The target was a DUF1934 domain-containing protein from Eggerthia catenaformis, or possibly one domain of it. Its site was a surface of strands and adjoining loops, rich in aromatic and aliphatic side chains, with a pair of glutamates in one loop. The binder was a nanobody, numbered here sequentially rather than by an antibody scheme.

Target sequence: MNKQIHYKAIFQNNQNQNKVEYCRIGNYEYQESLHHLSFDIEETPVHISYNEHQVKLVHGTSELNFKKDIEIANSYQTPYGNIEMISKIRNMKADDHKLHLIYDLYQDNHLITTVYLLVKFEDIHS

Starting nanobody: QVQLVESGGGLVQVGGSLRLSCVVSGSIFPVASVGWYRQAPGKRREMVADIINQVLTIYAGSVKGRFTISRDNAKKTSYLQMNNVKPEDTGVYYCRLGHKRDYWGQGTQVTVSS

A model of the two together, with the target as the first chain:
Amino acid sequence: MNKQIHYKAIFQNNQNQNKVEYCRIGNYEYQESLHHLSFDIEETPVHISYNEHQVKLVHGTSELNFKKDIEIANSYQTPYGNIEMISKIRNMKADDHKLHLIYDLYQDNHLITTVYLLVKFEDIHS
Amino acid sequence: QVQLVESGGGLVQVGGSLRLSCVVSGSIFPVASVGWYRQAPGKRREMVADIINQVLTIYAGSVKGRFTISRDNAKKTSYLQMNNVKPEDTGVYYCRLGHKRDYWGQGTQVTVSS
């Protein structure tokens, strides 16, 4: 089912903060108690699957997994080899209209990035 | 078209600091990896620092703790802050943008002198 998807993310590392914002037409499906969003950003596929307990973020070939109250180990692909990163949810609100996710990424027991992600989707208006 | 323009190179004394900037045109900057590479005379171009997907920063061992890469998506600009520079940091520094393919700037010379 086609939706208008509004994607906002703020990336915080140390004292630096960077923001991205996109509005795209994408596909929404609800299957097996998961909300699935699919859209493209500059010809890179983005897939987001979530419910109130877990999130999977796929950006191209890079995948991050999150579960509420649990740290998740991710093998993150880079041109320099795979990098082990731990993902941890700081806060999450999720329903059939939005995902608001605040998460931390750790490398070698050091916090490297906090991300404030907001994804909203709605019916396409004519 | 994607264009990358470096600035900030020049002469710097050993132990000094220098900040390189790379301004990028085009809509792919916010989705791209950004990096800095360098090439000393007679050597291959080597990675100095790379920011992958906004989330992961990788440094060459020889610059870790001394150099800092950053990006500003609003200004479409990548920065390399070079602190406590050493003679071996001398070379041409290139900005890189990675999205499906690599895009390179023309380079800016950094020369470390005593």

All structures and effects on binding came from computation, not experiment. In the starting model, the nanobody's CDR1 and CDR3 met the target's acidic loop at Glu42 and Glu43, CDR2 lay against target Phe11, Tyr76 and Tyr80, and the framework hydrogen-bonded to target Asn18 and Tyr80. Each candidate was built on the best design so far, the incumbent, and its swaps were kept only if it came out ahead.

The first candidate, N53Y with I58L, scored far below the starting design. Binder Asn53 had hydrogen-bonded to target Ser62 and Tyr76, while Ile58 had rested on target Tyr80. Tyrosine may have been too bulky at 53, but no reliable pose emerged and neither swap was isolated.

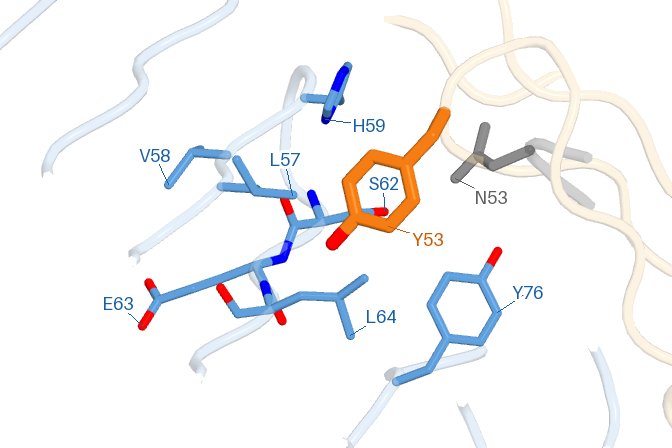
N53Y near target His59, Ser62 and Tyr76, with the old side chain gray, the new one orange and target residues blue. The close-ups each come from a single predicted structure, whose polar contacts are dashed; only those that persist from model to model count as bonds in the text.

With I52Y, V55A and R96K, predicted affinity fell steeply. Binder Ile52 had touched target Thr78 and Tyr80, Val55 had lain against target Phe11, Tyr76 and Leu105, and Arg96 had been marginal. The pose was uncertain, but enlarging one hydrophobic side chain while shrinking another plausibly spoiled the fit.

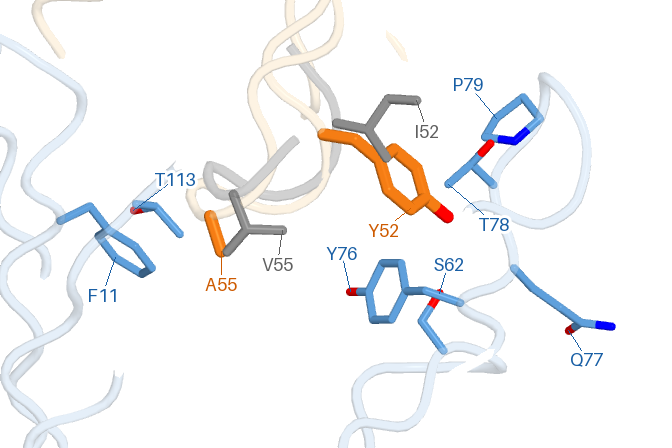
V55A and I52Y with target Phe11, Tyr76, Thr78 and Pro79.

The combination of D50T, N53Y and K100N came out behind in the prediction. All three original residues had made hydrogen bonds: Asp50 to target Tyr80, Asn53 to target Ser62 and Tyr76, and Lys100 to the backbone of target Glu43. Which of these survived could not be modelled reliably.

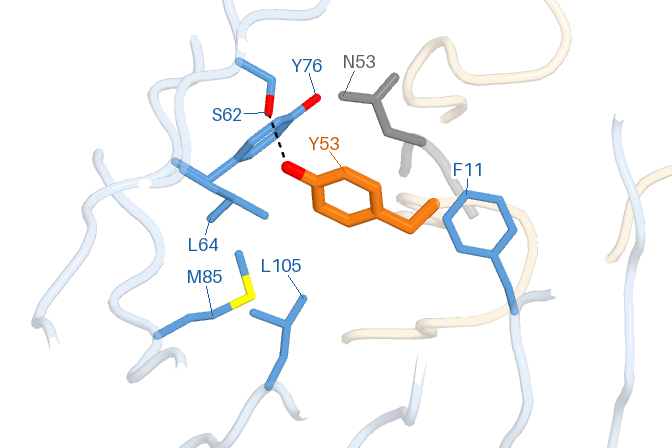
N53Y among target Phe11, Ser62, Tyr76 and Met85.

I58F alone sent computed binding far down. An aromatic ring might have seemed a natural partner for target Tyr80, which the isoleucine had touched, but no dependable pose was available to explain the loss.

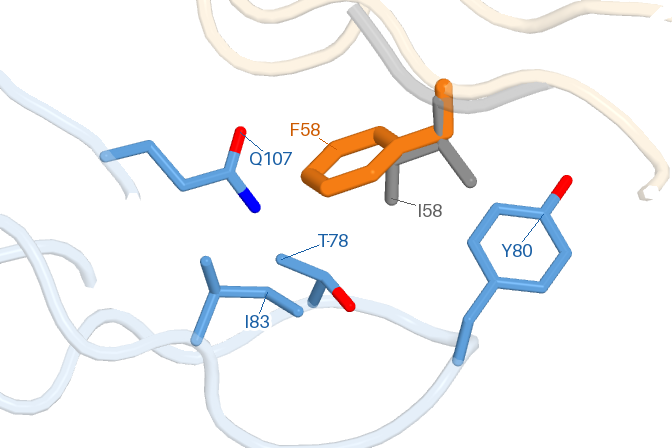
I58F laid onto the earlier pose, beside target Thr78, Tyr80 and Ile83.

A candidate carrying P30D, N53A and I58F scored above the starting design and became the incumbent. Binder Ala53 traded the asparagine's hydrogen bonds for nonpolar contact with target Tyr76, and Phe58 spread across target Thr78, Tyr80 and Ile83. Asp30, like the proline, only grazed target Val20 and Tyr22. Elsewhere, binder Leu56 gained target Met85, while framework Tyr37 lost its bond to target Tyr80. The phenylalanine evidently depended on its context, perhaps because a smaller residue at 53 let CDR2 settle differently.

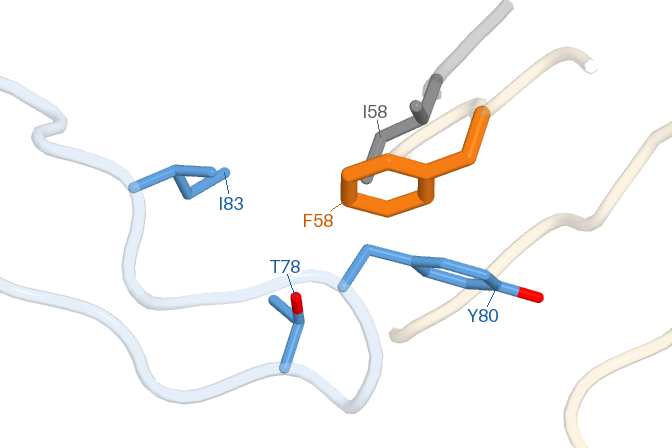
I58F with target Thr78, Tyr80 and Ile83.

After L56K, predicted affinity fell sharply. The leucine had occupied a hydrophobic patch formed by target Tyr76, Ile83, Met85 and Ile112. Burying a charge there would be costly, a likely explanation although the lysine variant could not be placed with confidence.

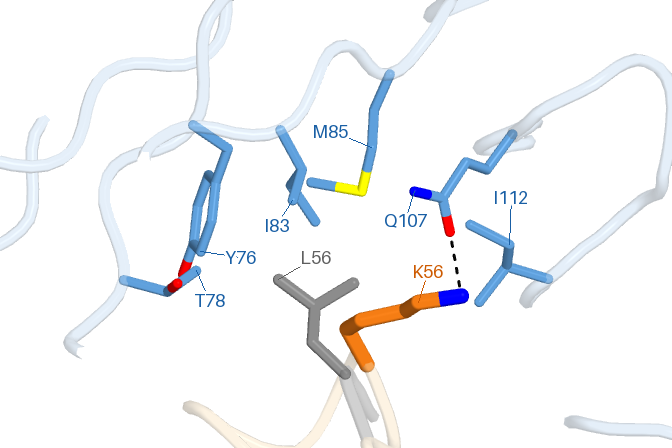
L56K amid target Tyr76, Ile83, Met85 and Ile112.

S27N with L56V came out far behind in the prediction. Binder position 27 lost its hydrogen bond to target Glu42, and the shorter Val56 reached only Met85 of the target's hydrophobic patch. The pose shifted, and binder Ala53 parted from target Tyr76. Either swap could have contributed.

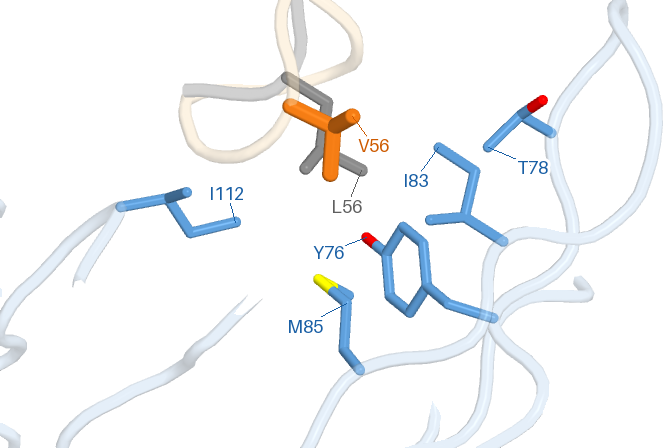
L56V with target Tyr76, Ile83, Met85 and Ile112.

Together, D30P, A32S and Q54N scored far below the incumbent. Binder Gln54 had leaned on target Phe11, whereas Asp30 had made only glancing contact and Ala32 none that persisted. With no trustworthy new pose, these contacts did not explain so large a loss.

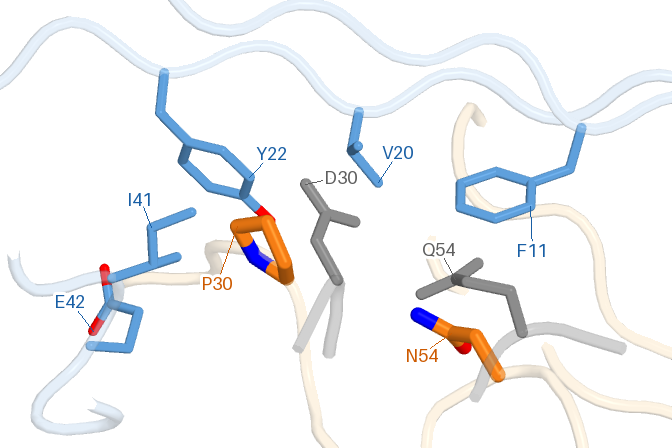
Q54N and D30P laid onto the earlier pose, near target Phe11, Val20 and Tyr22.

Computed binding went down steeply with F58V and H99Y. Binder Phe58 had covered target Thr78, Tyr80 and Ile83, and His99 had hydrogen-bonded to target Thr44 and the Glu42 backbone. Valine offers less surface and tyrosine places its polar group farther out, so both contacts may have suffered, though the pose remained unresolved.

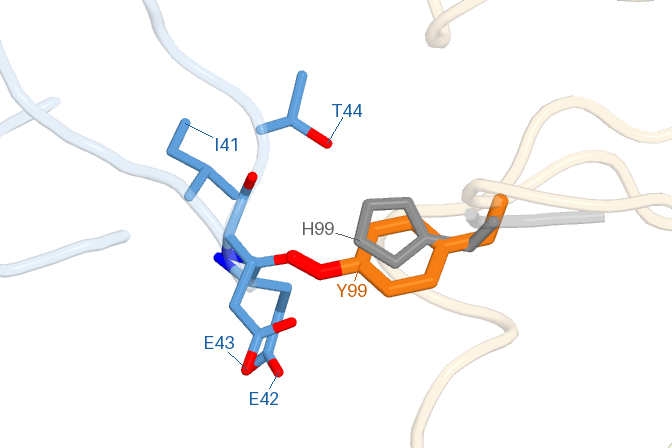
H99Y beside target Ile41, Glu42, Glu43 and Thr44.

The single swap A53P scored far below the incumbent. The alanine had sat against target Tyr76. Proline removes a backbone hydrogen-bond donor and restricts the chain, which may have distorted CDR2, but no convincing pose was found to confirm this.

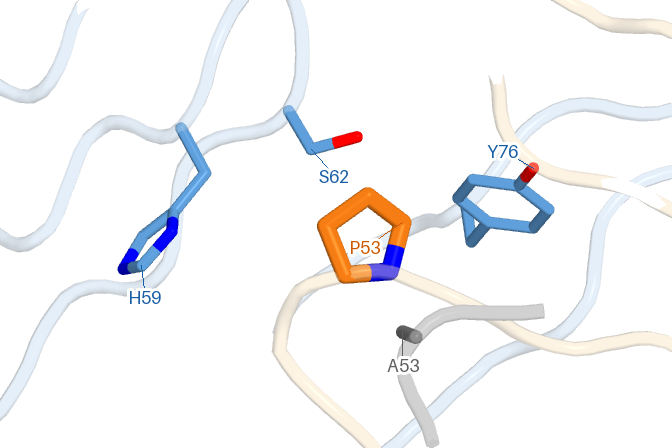
A53P near target His59, Ser62 and Tyr76.

With I52V, predicted affinity rose, and this candidate became the incumbent. Valine touched target Pro79 and Tyr80 just as isoleucine had, so the contacts did not account for the gain. Removing one carbon may have eased the fit against that loop.

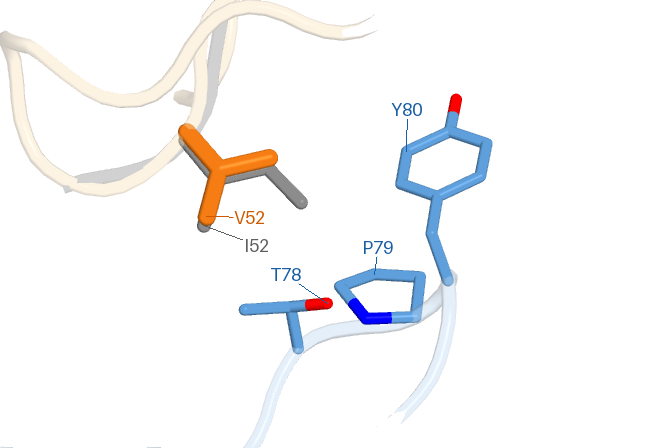
I52V against target Thr78, Pro79 and Tyr80.

V31S came out far behind in the prediction. The valine had nestled against target Tyr22, Ile41 and Glu42, whereas serine kept only Glu42 and the nanobody adopted a different pose. CDR1 had apparently lost a hydrophobic anchor.

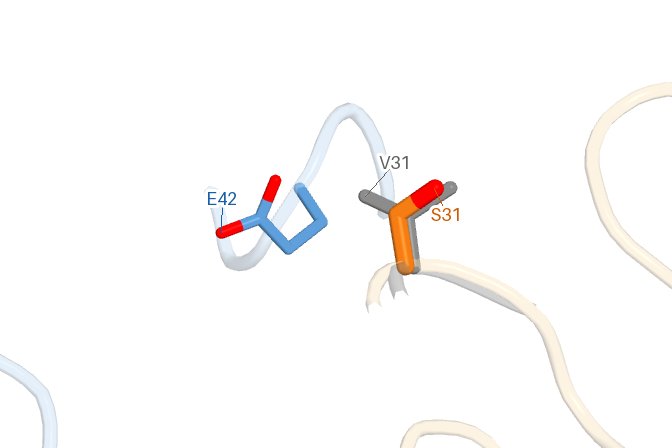
V31S beside target Glu42, with the old binder laid onto the new pose.

The candidate with D30E, A53M and H99N scored below the incumbent. Binder Met53 reached beyond target Tyr76 to Met85 and Leu105, and Glu30 remained peripheral. However, binder Asn99 lacked the histidine's bond to target Thr44, and framework Arg71 and Asn73 lost their backbone bonds to target Asn18. The extra packing seemingly did not repay those losses.

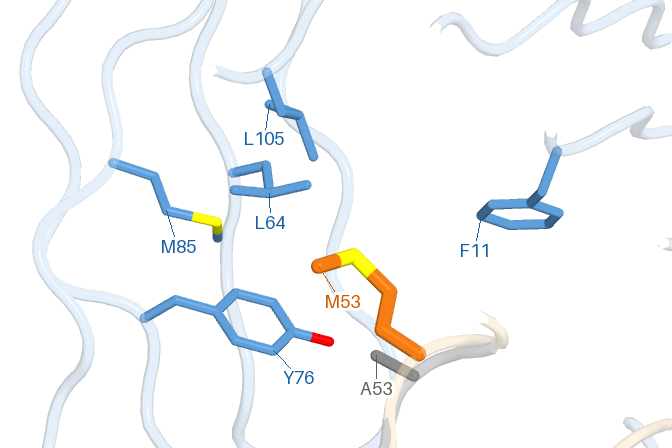
A53M among target Tyr76, Met85 and Leu105.

Predicted affinity fell a long way with D50W, L56T and K100T. The swaps replaced the binder's Asp50 at target Tyr80, its Leu56 in the hydrophobic patch and its Lys100 at target Glu43. Crowding by tryptophan or poorer packing by threonine was plausible, but the binding geometry was too uncertain to tell.

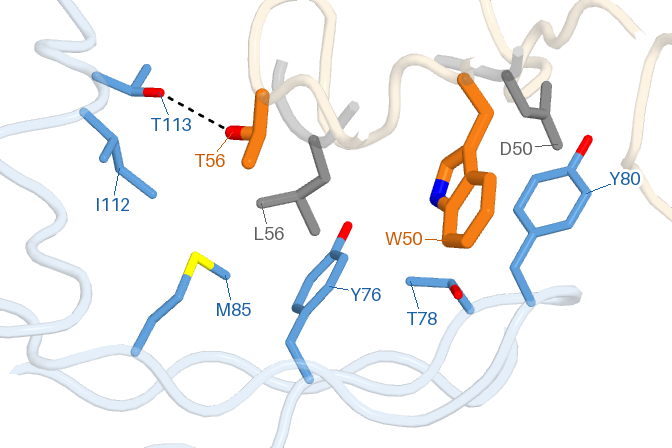
L56T and D50W with target Tyr76, Tyr80, Met85 and Ile112.

D102E left computed binding essentially unchanged and was not kept. Neither acid made lasting contact with the target from this CDR3 position, although binder Ile28 picked up a contact with target Glu42.

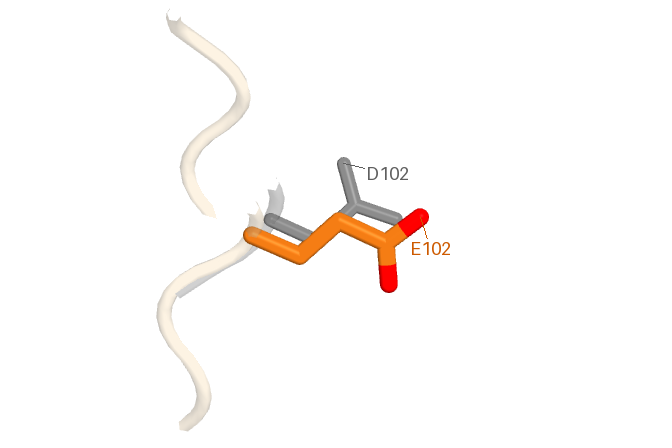
D102E, with no target residue close enough to be drawn.

Pairing D30Y with V31S brought the design out ahead in the prediction and gave a new incumbent. Where aspartate had merely skimmed the surface, binder Tyr30 lay among target Tyr7, Phe11, Val20, Tyr22, Ile41 and His59, and hydrogen-bonded to Tyr7. Binder Ser31 bonded to target Glu42, His59 and the Ile41 backbone, and binder residues 29 to 31 formed backbone hydrogen bonds with target Glu42. Since V31S alone had scored far lower, the tyrosine made the difference. Its ring probably took over as the hydrophobic anchor, freeing position 31 for a polar role.

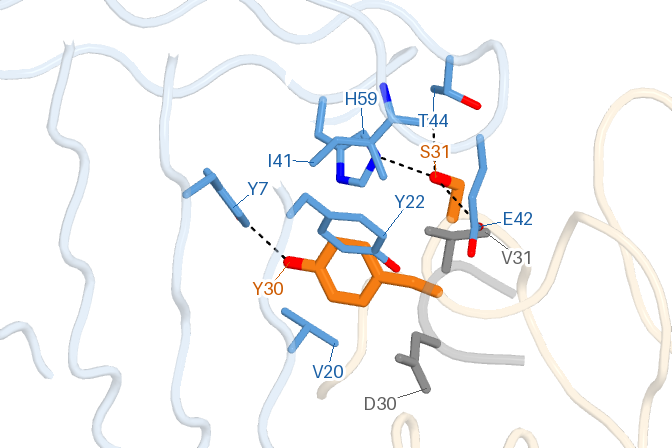
D30Y and V31S with target Tyr7, Tyr22, Ile41, Glu42 and His59.

Q54N with F58I scored far below this incumbent. Binder Asn54 still touched target Phe11, but Ile58 kept only target Tyr80 and Ile83, losing Thr78, and binder Leu56 came away from target Tyr76. This suggested that the broader ring mattered in this setting, though the two swaps were not separated.

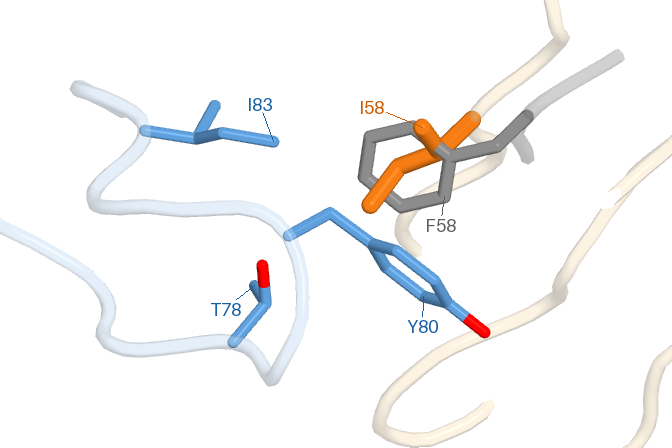
F58I beside target Thr78, Tyr80 and Ile83.

Computed binding went down with D50L. Leucine preserved packing against target Tyr80 but could not make the aspartate's hydrogen bond to it. Framework Tyr37 regained a bond to that tyrosine, apparently without making up the difference.

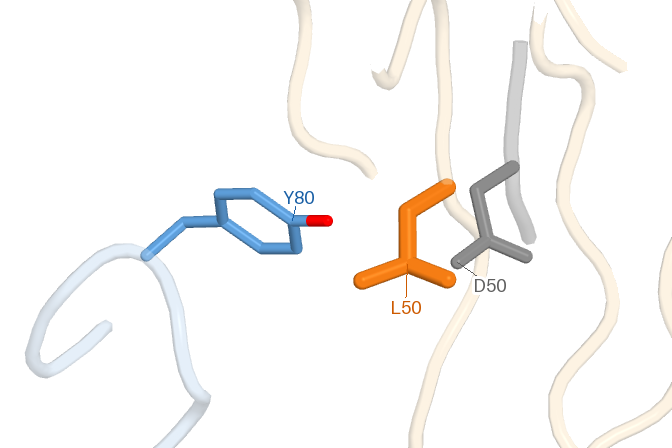
D50L next to target Tyr80.

With F29P, Y30L and S31T, predicted affinity fell sharply. Binder Leu30 retained some packing but lost target Tyr22 and Ile41, along with the bond to target Tyr7. Binder Pro29 and Thr31 simply rested on target Glu42 and His59, respectively. All the hydrogen bonds from this stretch of CDR1 had gone, a likely cause that could not be assigned to one swap.

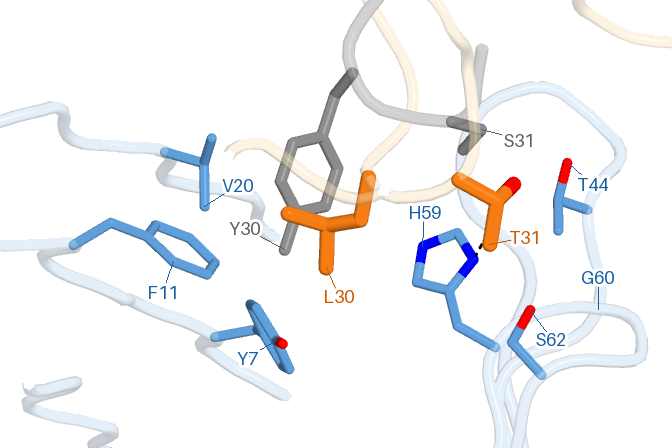
Y30L and S31T among target Tyr7, Phe11, Val20 and His59.

The best design overall was therefore the incumbent established by D30Y and V31S. It differed from the start by P30Y, V31S, I52V, N53A and I58F, scored far above it, and had a confidently predicted interface.

Final nanobody: QVQLVESGGGLVQVGGSLRLSCVVSGSIFYSASVGWYRQAPGKRREMVADIVAQVLTFYAGSVKGRFTISRDNAKKTSYLQMNNVKPEDTGVYYCRLGHKRDYWGQGTQVTVSS

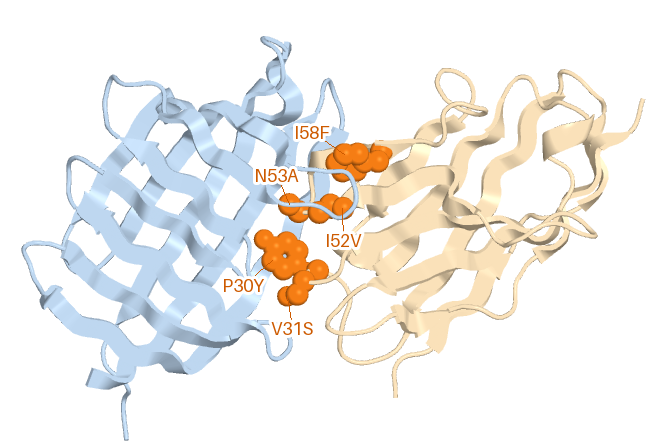
The whole final complex, with the target pale blue, the binder pale orange and side chains that differ from the start as orange spheres.

The predictions favored a binder that engaged two hydrophobic regions of this target and edged them with hydrogen bonds. In CDR1, that meant an anchor against target Tyr22 and Ile41, best supplied by Tyr30, with Ser31 bonding to target Glu42 and His59. In CDR2, it meant compact Val52 and Ala53, nonpolar Val55 and Leu56 around target Met85, Phe58 across target Thr78, Tyr80 and Ile83, and Asp50 as a polar partner for target Tyr80. Binder His99 at target Thr44, and framework Arg71 and Asn73 at target Asn18, completed the modelled interface.

The predictions disfavored lysine at binder position 56, proline at 53 and leucine at 50. Less directly, through combined swaps, they also argued against bulky residues at 52 or 53 and shorter ones at 56. Two preferences were conditional: Ser31 was favored only beside Tyr30, and Phe58 only when it arrived with swaps at 30 and 53.